Researcher: The target is a nuclear transport factor 2 family protein from an Armatimonadota bacterium.

Target sequence: MTTQEIAVTLVELCRAGKLDEAYPTLFADNAVHIEGTGEVTTGLSAILANAEAFDAETAVSDVTVQGPFVHGDQFALHYAMTMTTKATGASMPFAEVALYEVSNGKIVSEKFLYGVG

Starting binder: NIKKEIEKLIKQFKELRDKLLEILKKKGKPKLKRQAKMLFKFILYQLIKPNKKIKSFIKILEQEIAKVSPEAQKLYEKIIKIAKKIDKLRKKLQ

Predicted starting complex, target first:
């Protein structure tokens, strides 16, 4: 798949609420997740484990995705959502830019930017 | 009693919050002010039980507030200490 095709497919899956399909379909097994702090999670299995832990604590709703914005083997998406803490019912809006790198037809890196400041 | 102590601490929390938000306004940081205000609302309702993504957001927000001035940094630190004390006291009521 080309970078453009991967980016379009990811947007479609995110808008459809099918992120569980996106990771095994579009991501390399050795992909890295770089959080807004710079903290790195290496490997698709570890990324999925972290996503499962997040989903146990947090409900996500009102998801919007802008993009894709493609340049070379990289693309960016903007996500906006409502995060609700399941234990308390408290809700907080959250938005981030995600930067993706593609290599050999797979996403090898996702990096998140919170726009703080 | 414990309930009255919590009420007193919430009042102190709100007073320090307003001082910090005013500093951010005066320093021309309206975006950072909105982000801080949202965080403090979240802390007051949840009392320090953020998910992993929100924890990461908080870490960066703290760093950006510290860059504004030493006074802003100290106010932020006091606000968080009071929030933790409120959390400990609420656990005693359970």
């Amino acid at each position: 798949m080309t970078t453009q095709e991967i980016a379009v497919t990811l947007v479609e899956l995110c808008r459809a609420g099918k992120l569980d399909e996106a990771y095994p379909t579009l991501f390399a097994d050795n992909a890295v997740h770089i959080e807004g702090t710079g903290e790195v999670t290496t490997g698709l299995s570890a990324i999925l484990a972290n996503a499962e832990a997040f989903d146990a604590e947090t409900a996500v709703s009102d998801v919007t995705v802008q993009g894709p914005f493609v340049h070379g083997d990289q693309f960016a998406l903007h996500y906006a959502m409502t995060m609700t803490t399941k234990a308390t019912g408290a809700s907080m809006p959250f938005a981030e830019v995600a930067l993706y790198e593609v290599s050999n037809g797979k996403i090898v890196s996702e990096k998140f930017l919170y726009g703080v400041g | 009693n414990i309930k009255k102590e919590i009420e007193k601490l919430i009042k102190q929390f709100k007073e320090l919050r307003d001082k910090l938000l005013e500093i951010l306004k005066k320093k021309g940081k309206p975006k950072l002010k909105r982000q801080a205000k949202m965080l403090f609302k979240f802390i007051l309702y949840q009392l320090i039980k953020p998910n992993k993504k929100i924890k990461s957001f908080i870490k960066i927000l703290e760093q950006e507030i510290a860059k504004v001035s030493p006074e802003a940094q100290k106010l932020y630190e006091k606000i968080i200490k009071i929030a933790k004390k409120i959390d400990k006291l609420r656990k005693k009521l359970q």

Modeller: All structures and binding changes here are computed by a model that assesses predicted interfaces, and none is measured.

Researcher: What does S to N at position 56 of the binder do?

Modeller: Predicted affinity falls sharply. Binder S56, in helix 3, rests against target Y114. With the larger asparagine the model finds no convincing placement for the binder, so contacts cannot explain the loss. The starting design stays the reference.

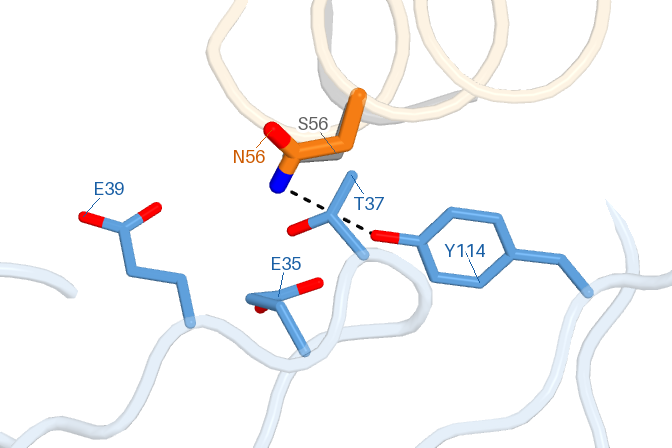
S to N at position 56 near target E35, T37, E39 and Y114, with the old side chain gray, the new one orange and target residues blue. These views use one predicted model apiece and draw its polar contacts as dashes; a bond that most other predictions lack is treated as absent in the text.

Researcher: And K to R at 31 with I to Q at 60?

Modeller: The pair comes out far behind in the prediction, with no reliable pose. In the reference, binder K31 hydrogen-bonds to the target's G115 backbone, and binder I60 lies against target G36, T37, Y114 and V116. Polar glutamine may suit that largely nonpolar patch poorly, but neither edit is isolated.

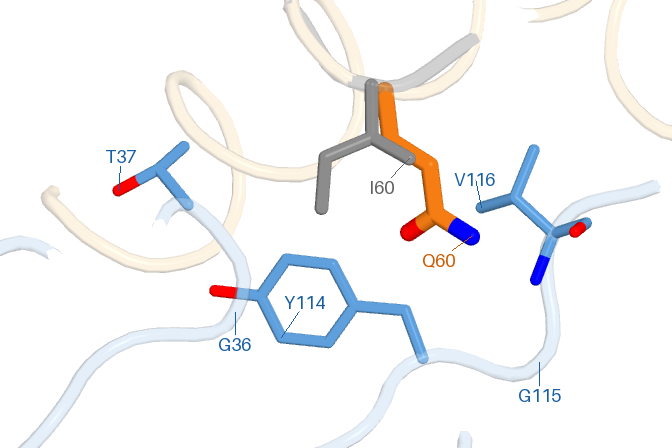
I to Q at position 60, laid onto the reference pose near target T37, Y114 and V116.

Researcher: What about K to Q at 53 and E to R at 64?

Modeller: They are predicted to weaken binding. Binder K53 forms salt bridges with target E35 and E96, which neutral glutamine cannot keep. The binder shifts, its Q53 hydrogen-bonding to the target's S91 backbone, while position 64 leaves target V116 and only grazes A87.

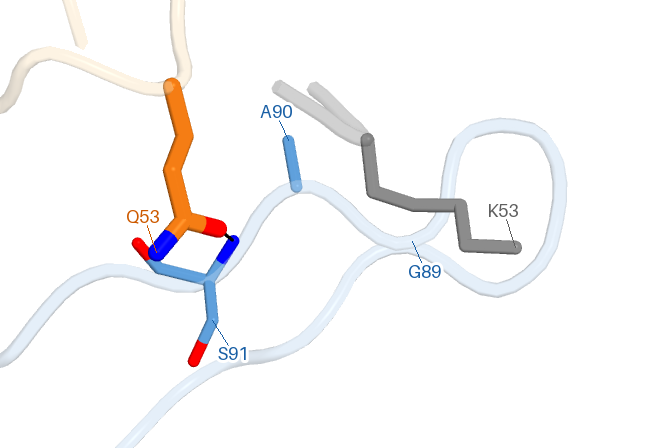
K to Q at position 53 near target G89, A90 and S91, with the old binder laid onto the new pose.

Researcher: Suppose L goes to I at 32, and I to V at 60.

Modeller: Predicted affinity drops steeply, and the placement becomes uncertain. Binder L32 normally touches target G117. Isoleucine branches closer to the backbone, and valine shortens the side chain at 60, so either could loosen the fit around the target's terminal loop.

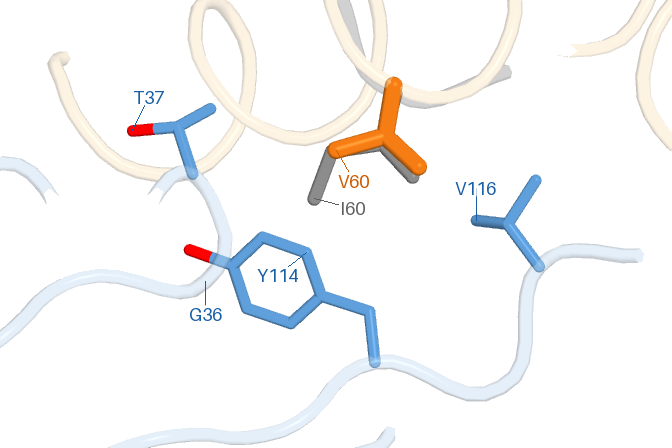
I to V at position 60, with target G36, T37, Y114 and V116.

Researcher: Take K to R at 52, K to E at 53, I to V at 60 and E to F at 64.

Modeller: This mutant is predicted to weaken binding greatly, and no dependable complex emerges. Glutamate at 53 would plausibly be repelled by target E35 and E96. The binder's contacts with target V116 through 60 and 64 are also at stake, so the cause stays open.

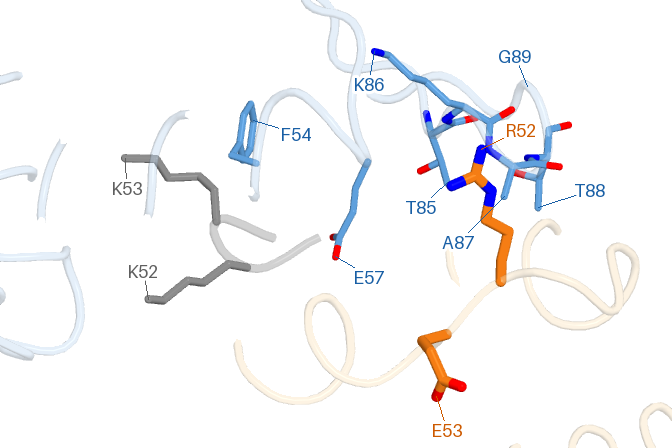
K to E at position 53 and K to R at 52, laid onto the reference pose, with target F54, E57 and T85 through G89.

Researcher: How does K to Q at 53 fare with S to A at 56?

Modeller: It comes out behind in the prediction. The pose changes, binder Q53 again reaches the target's S91 backbone, and position 56 loses target Y114. Both mutants with Q53 move, suggesting that the lysine's salt bridges help position the binder.

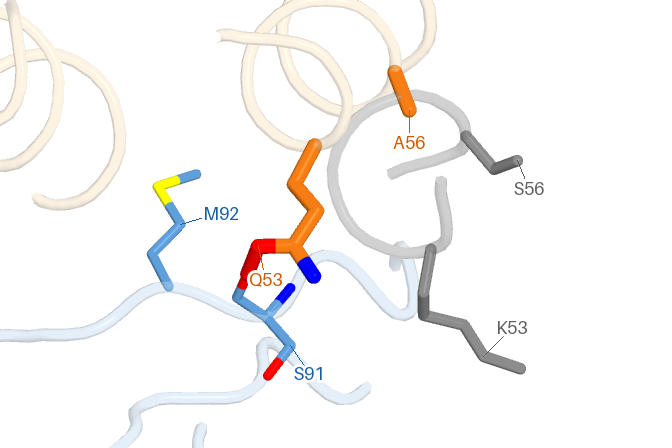
K to Q at position 53 and S to A at 56 near target S91 and M92, with the old binder laid onto the new pose.

Researcher: And E to Q at 64 alone?

Modeller: Predicted affinity falls. Binder E64 leans on target V116, whereas glutamine has no lasting contact in an altered pose. The side chains are similar in size, so charge may matter, though no salt bridge explains it.

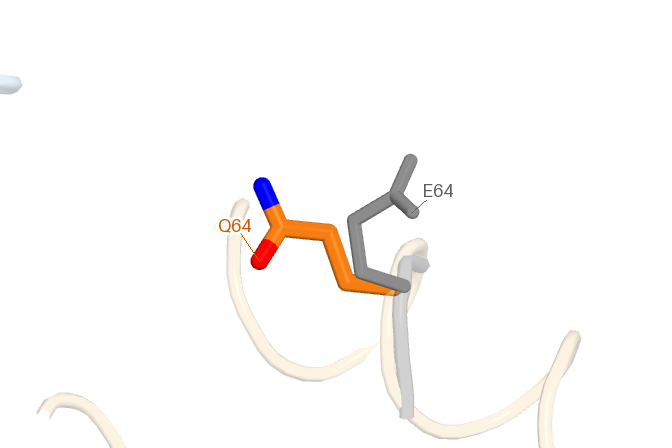
E to Q at position 64, with the old binder laid onto the new pose and no target residue close enough to draw.

Researcher: What happens with K to R at 55?

Modeller: Predicted binding is essentially unchanged. Both residues are positive, and neither steadily touches the target from this spot in helix 3. The edit is not kept.

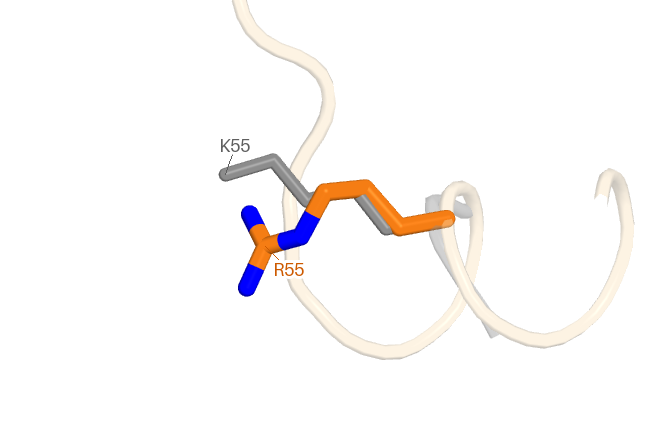
K to R at position 55, with no target residue close enough to draw.

Researcher: Consider Q to G at 46, I to L at 54, I to L at 60 and L to F at 61.

Modeller: That lands far behind in the prediction, without a trustworthy pose. In the reference, binder Q46 meets target A90, binder I54 meets target M83 and M92, and binder I60 and L61 meet target V116. The helix 3 edits stay hydrophobic, so shape may matter, but their effects and the glycine's cannot be separated.

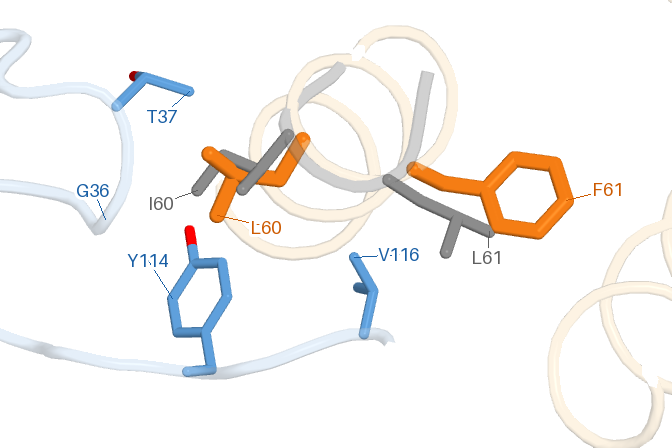
I to L at position 60 and L to F at 61, with target G36, T37, Y114 and V116.

Researcher: What of M to Y at 38 with K to R at 59?

Modeller: Together they are predicted to weaken binding. Binder 38 still touches target M92 and P93, binder 59 still touches target T37, and binder S56 gains target E35. These contacts don't explain the decline.

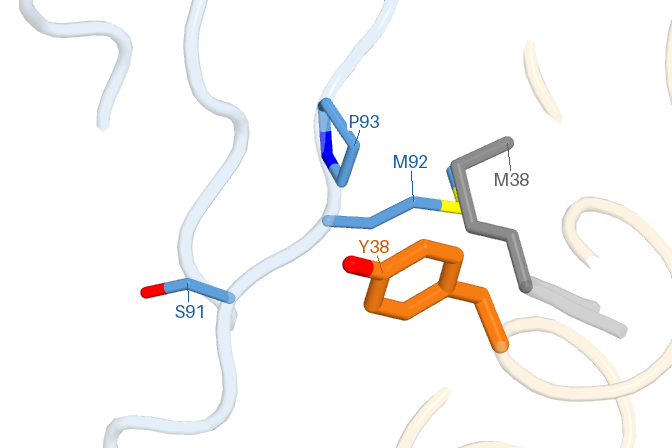
M to Y at position 38, beside target S91, M92 and P93.

Researcher: And K to R at 53 with S to A at 56?

Modeller: Predicted affinity falls, and the model is unsure where the binder sits. Arginine keeps the charge, but its broad tip may fit poorly where binder K53 meets target E35, F94 and E96. Losing the serine hydroxyl could also contribute.

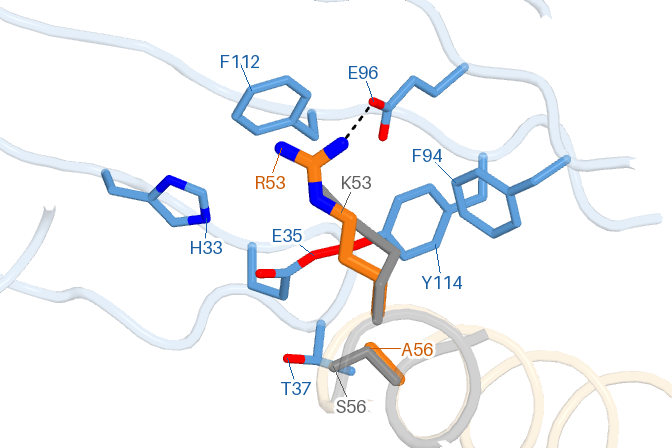
K to R at position 53 and S to A at 56, near target E35, F94, E96 and Y114.

Researcher: How about K to Y at 31 and K to I at 59?

Modeller: The prediction comes out about level. Binder Y31 lies against target V116, binder L32 gains a backbone hydrogen bond there, and binder I59 keeps target T37. However, binder K31's bond to target G115 goes, as do binder Q35's bonds to G115 and G117 and binder I60's contact with V116. Gains and losses seem to cancel, and the reference stands.

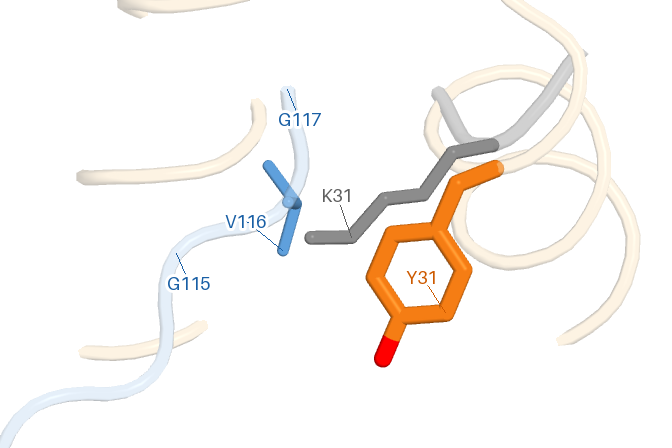
K to Y at position 31, beside target G115, V116 and G117.

Researcher: Take N to S at 1, M to D at 38, L to A at 47 and A to G at 66.

Modeller: This mutant is predicted to strengthen binding and becomes the reference. Binder D38 keeps target P93 but leaves M92, and binder A47 brushes target T88. Binder F42 and I48 gain target A90 and A87 respectively, while positions 1 and 66 make no steady contact. Smaller side chains may let helix 2 and the following loop settle closer, though no single edit can take the credit.

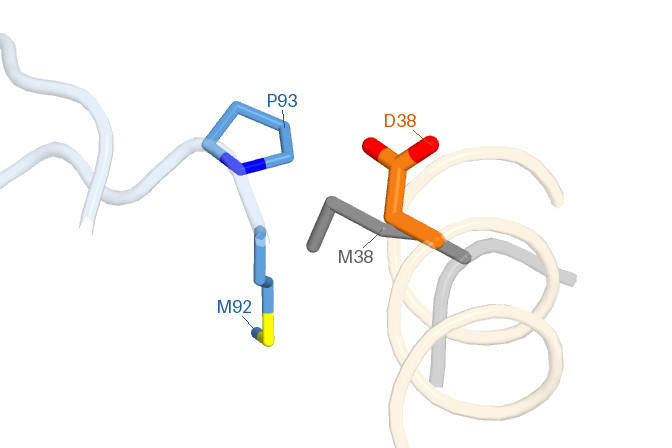
M to D at position 38, beside target M92 and P93.

Researcher: On that reference, what do Q to G at 46 and S to N at 56 do?

Modeller: Predicted affinity rises, and both are kept. Binder N56 retains target Y114, adds E35, and hydrogen-bonds to T37 and E39, as its amide is well suited to do. Binder K29 gains target G117. Glycine gives up binder Q46's hydrogen bond to target T85, and the binder's K31 and I48 lose their links to target G115 and A87. Asparagine alone fared badly in the starting design, so its value apparently depends on glycine 46, the previously kept edits, or both.

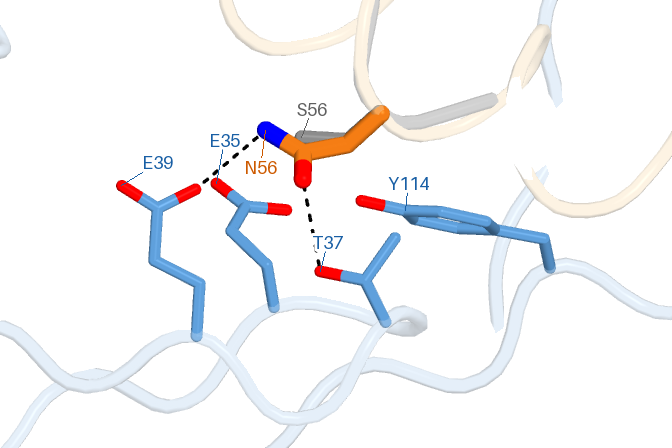
S to N at position 56, with target E35, T37, E39 and Y114.

Researcher: And E to K at 7?

Modeller: It comes out behind in the prediction and is dropped. Neither residue steadily contacts the target from helix 1, so the interface offers no explanation.

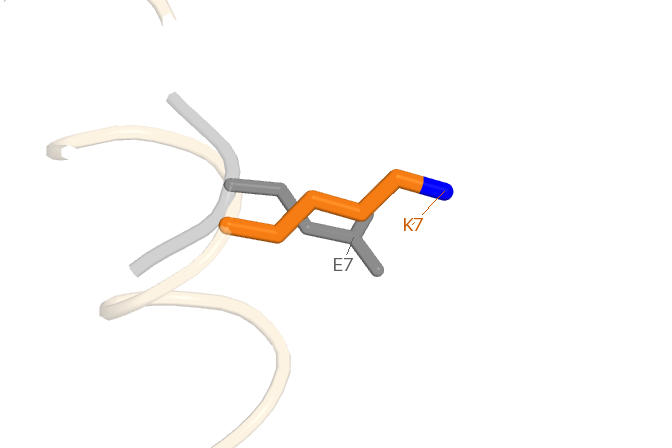
E to K at position 7, with no target residue close enough to draw.

Researcher: What about K to R at 31 by itself?

Modeller: It is predicted to strengthen binding, giving a new reference. Binder R31 keeps target G117 and restores the hydrogen bond to the G115 backbone, probably helped by arginine's reach and extra donors. That casts suspicion on glutamine 60 in the earlier pairing, although the background differs.

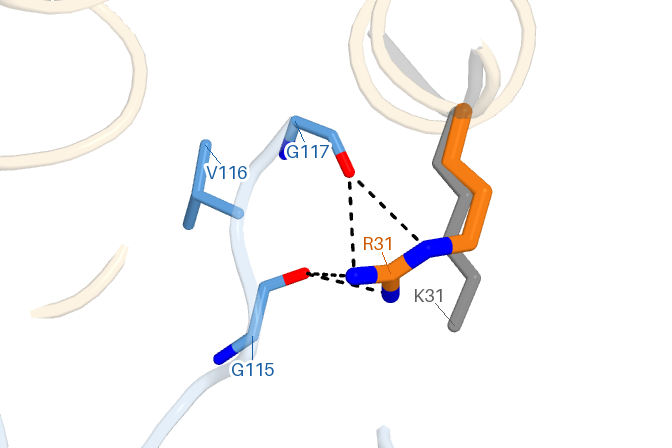
K to R at position 31, beside target G115, V116 and G117.

Researcher: And Y to G at 45 with K to R at 55?

Modeller: The mutant comes out ahead in the prediction, and both edits stay. Binder Y45 only skims target T88 and A90, whereas G45 hydrogen-bonds to T88 through its backbone. Binder K29 loses target G117, and binder K53 loses M83. Arginine 55 still has no steady contact and earlier made little difference alone, so I infer that removing the ring helps by letting the backbone approach.

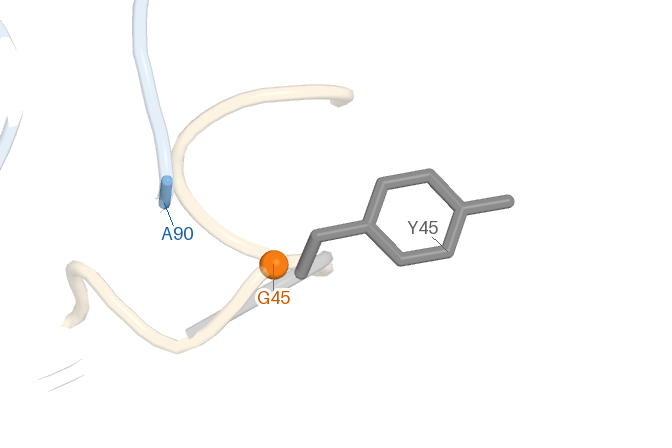
Y to G at position 45, beside target A90.

Researcher: Which design is best overall?

Modeller: That last mutant, which is far ahead of the start in the prediction and has a confidently modelled interface. It carries S1, R31, D38, G45, G46, A47, R55, N56 and G66.

Final binder: SIKKEIEKLIKQFKELRDKLLEILKKKGKPRLKRQAKDLFKFILGGAIKPNKKIRNFIKILEQEIGKVSPEAQKLYEKIIKIAKKIDKLRKKLQ

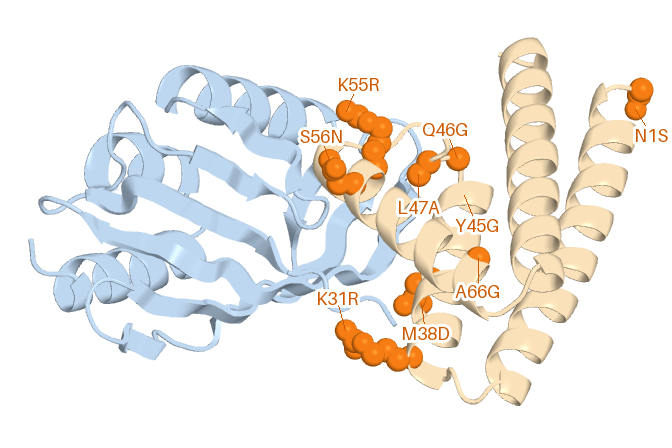
The final complex, with the target pale blue, the binder pale orange and side chains that differ from the start as orange spheres.

Researcher: What does this target want from a binder?

Modeller: The predictions favor lysine at binder 53, pairing with target E35 and E96, and hydrogen-bond donors at binder R31 and Q35 for the backbone of target G115 and G117. Hydrophobic binder residues F42, I54, F57, I60 and L61 cover the surface formed by target M83, M92, F94, Y114 and V116. In the final background, small residues at binder 45 to 47 are favored near target T88, as is asparagine at 56, bonding to target T37 and E39.

They argue against glutamine at 64, tyrosine at 38 paired with arginine at 59, and replacing binder K53 or I60, even conservatively, although those two only changed alongside other edits. Asparagine 56 is disfavored alone in the starting design, so an edit needs judging in the binder that will carry it.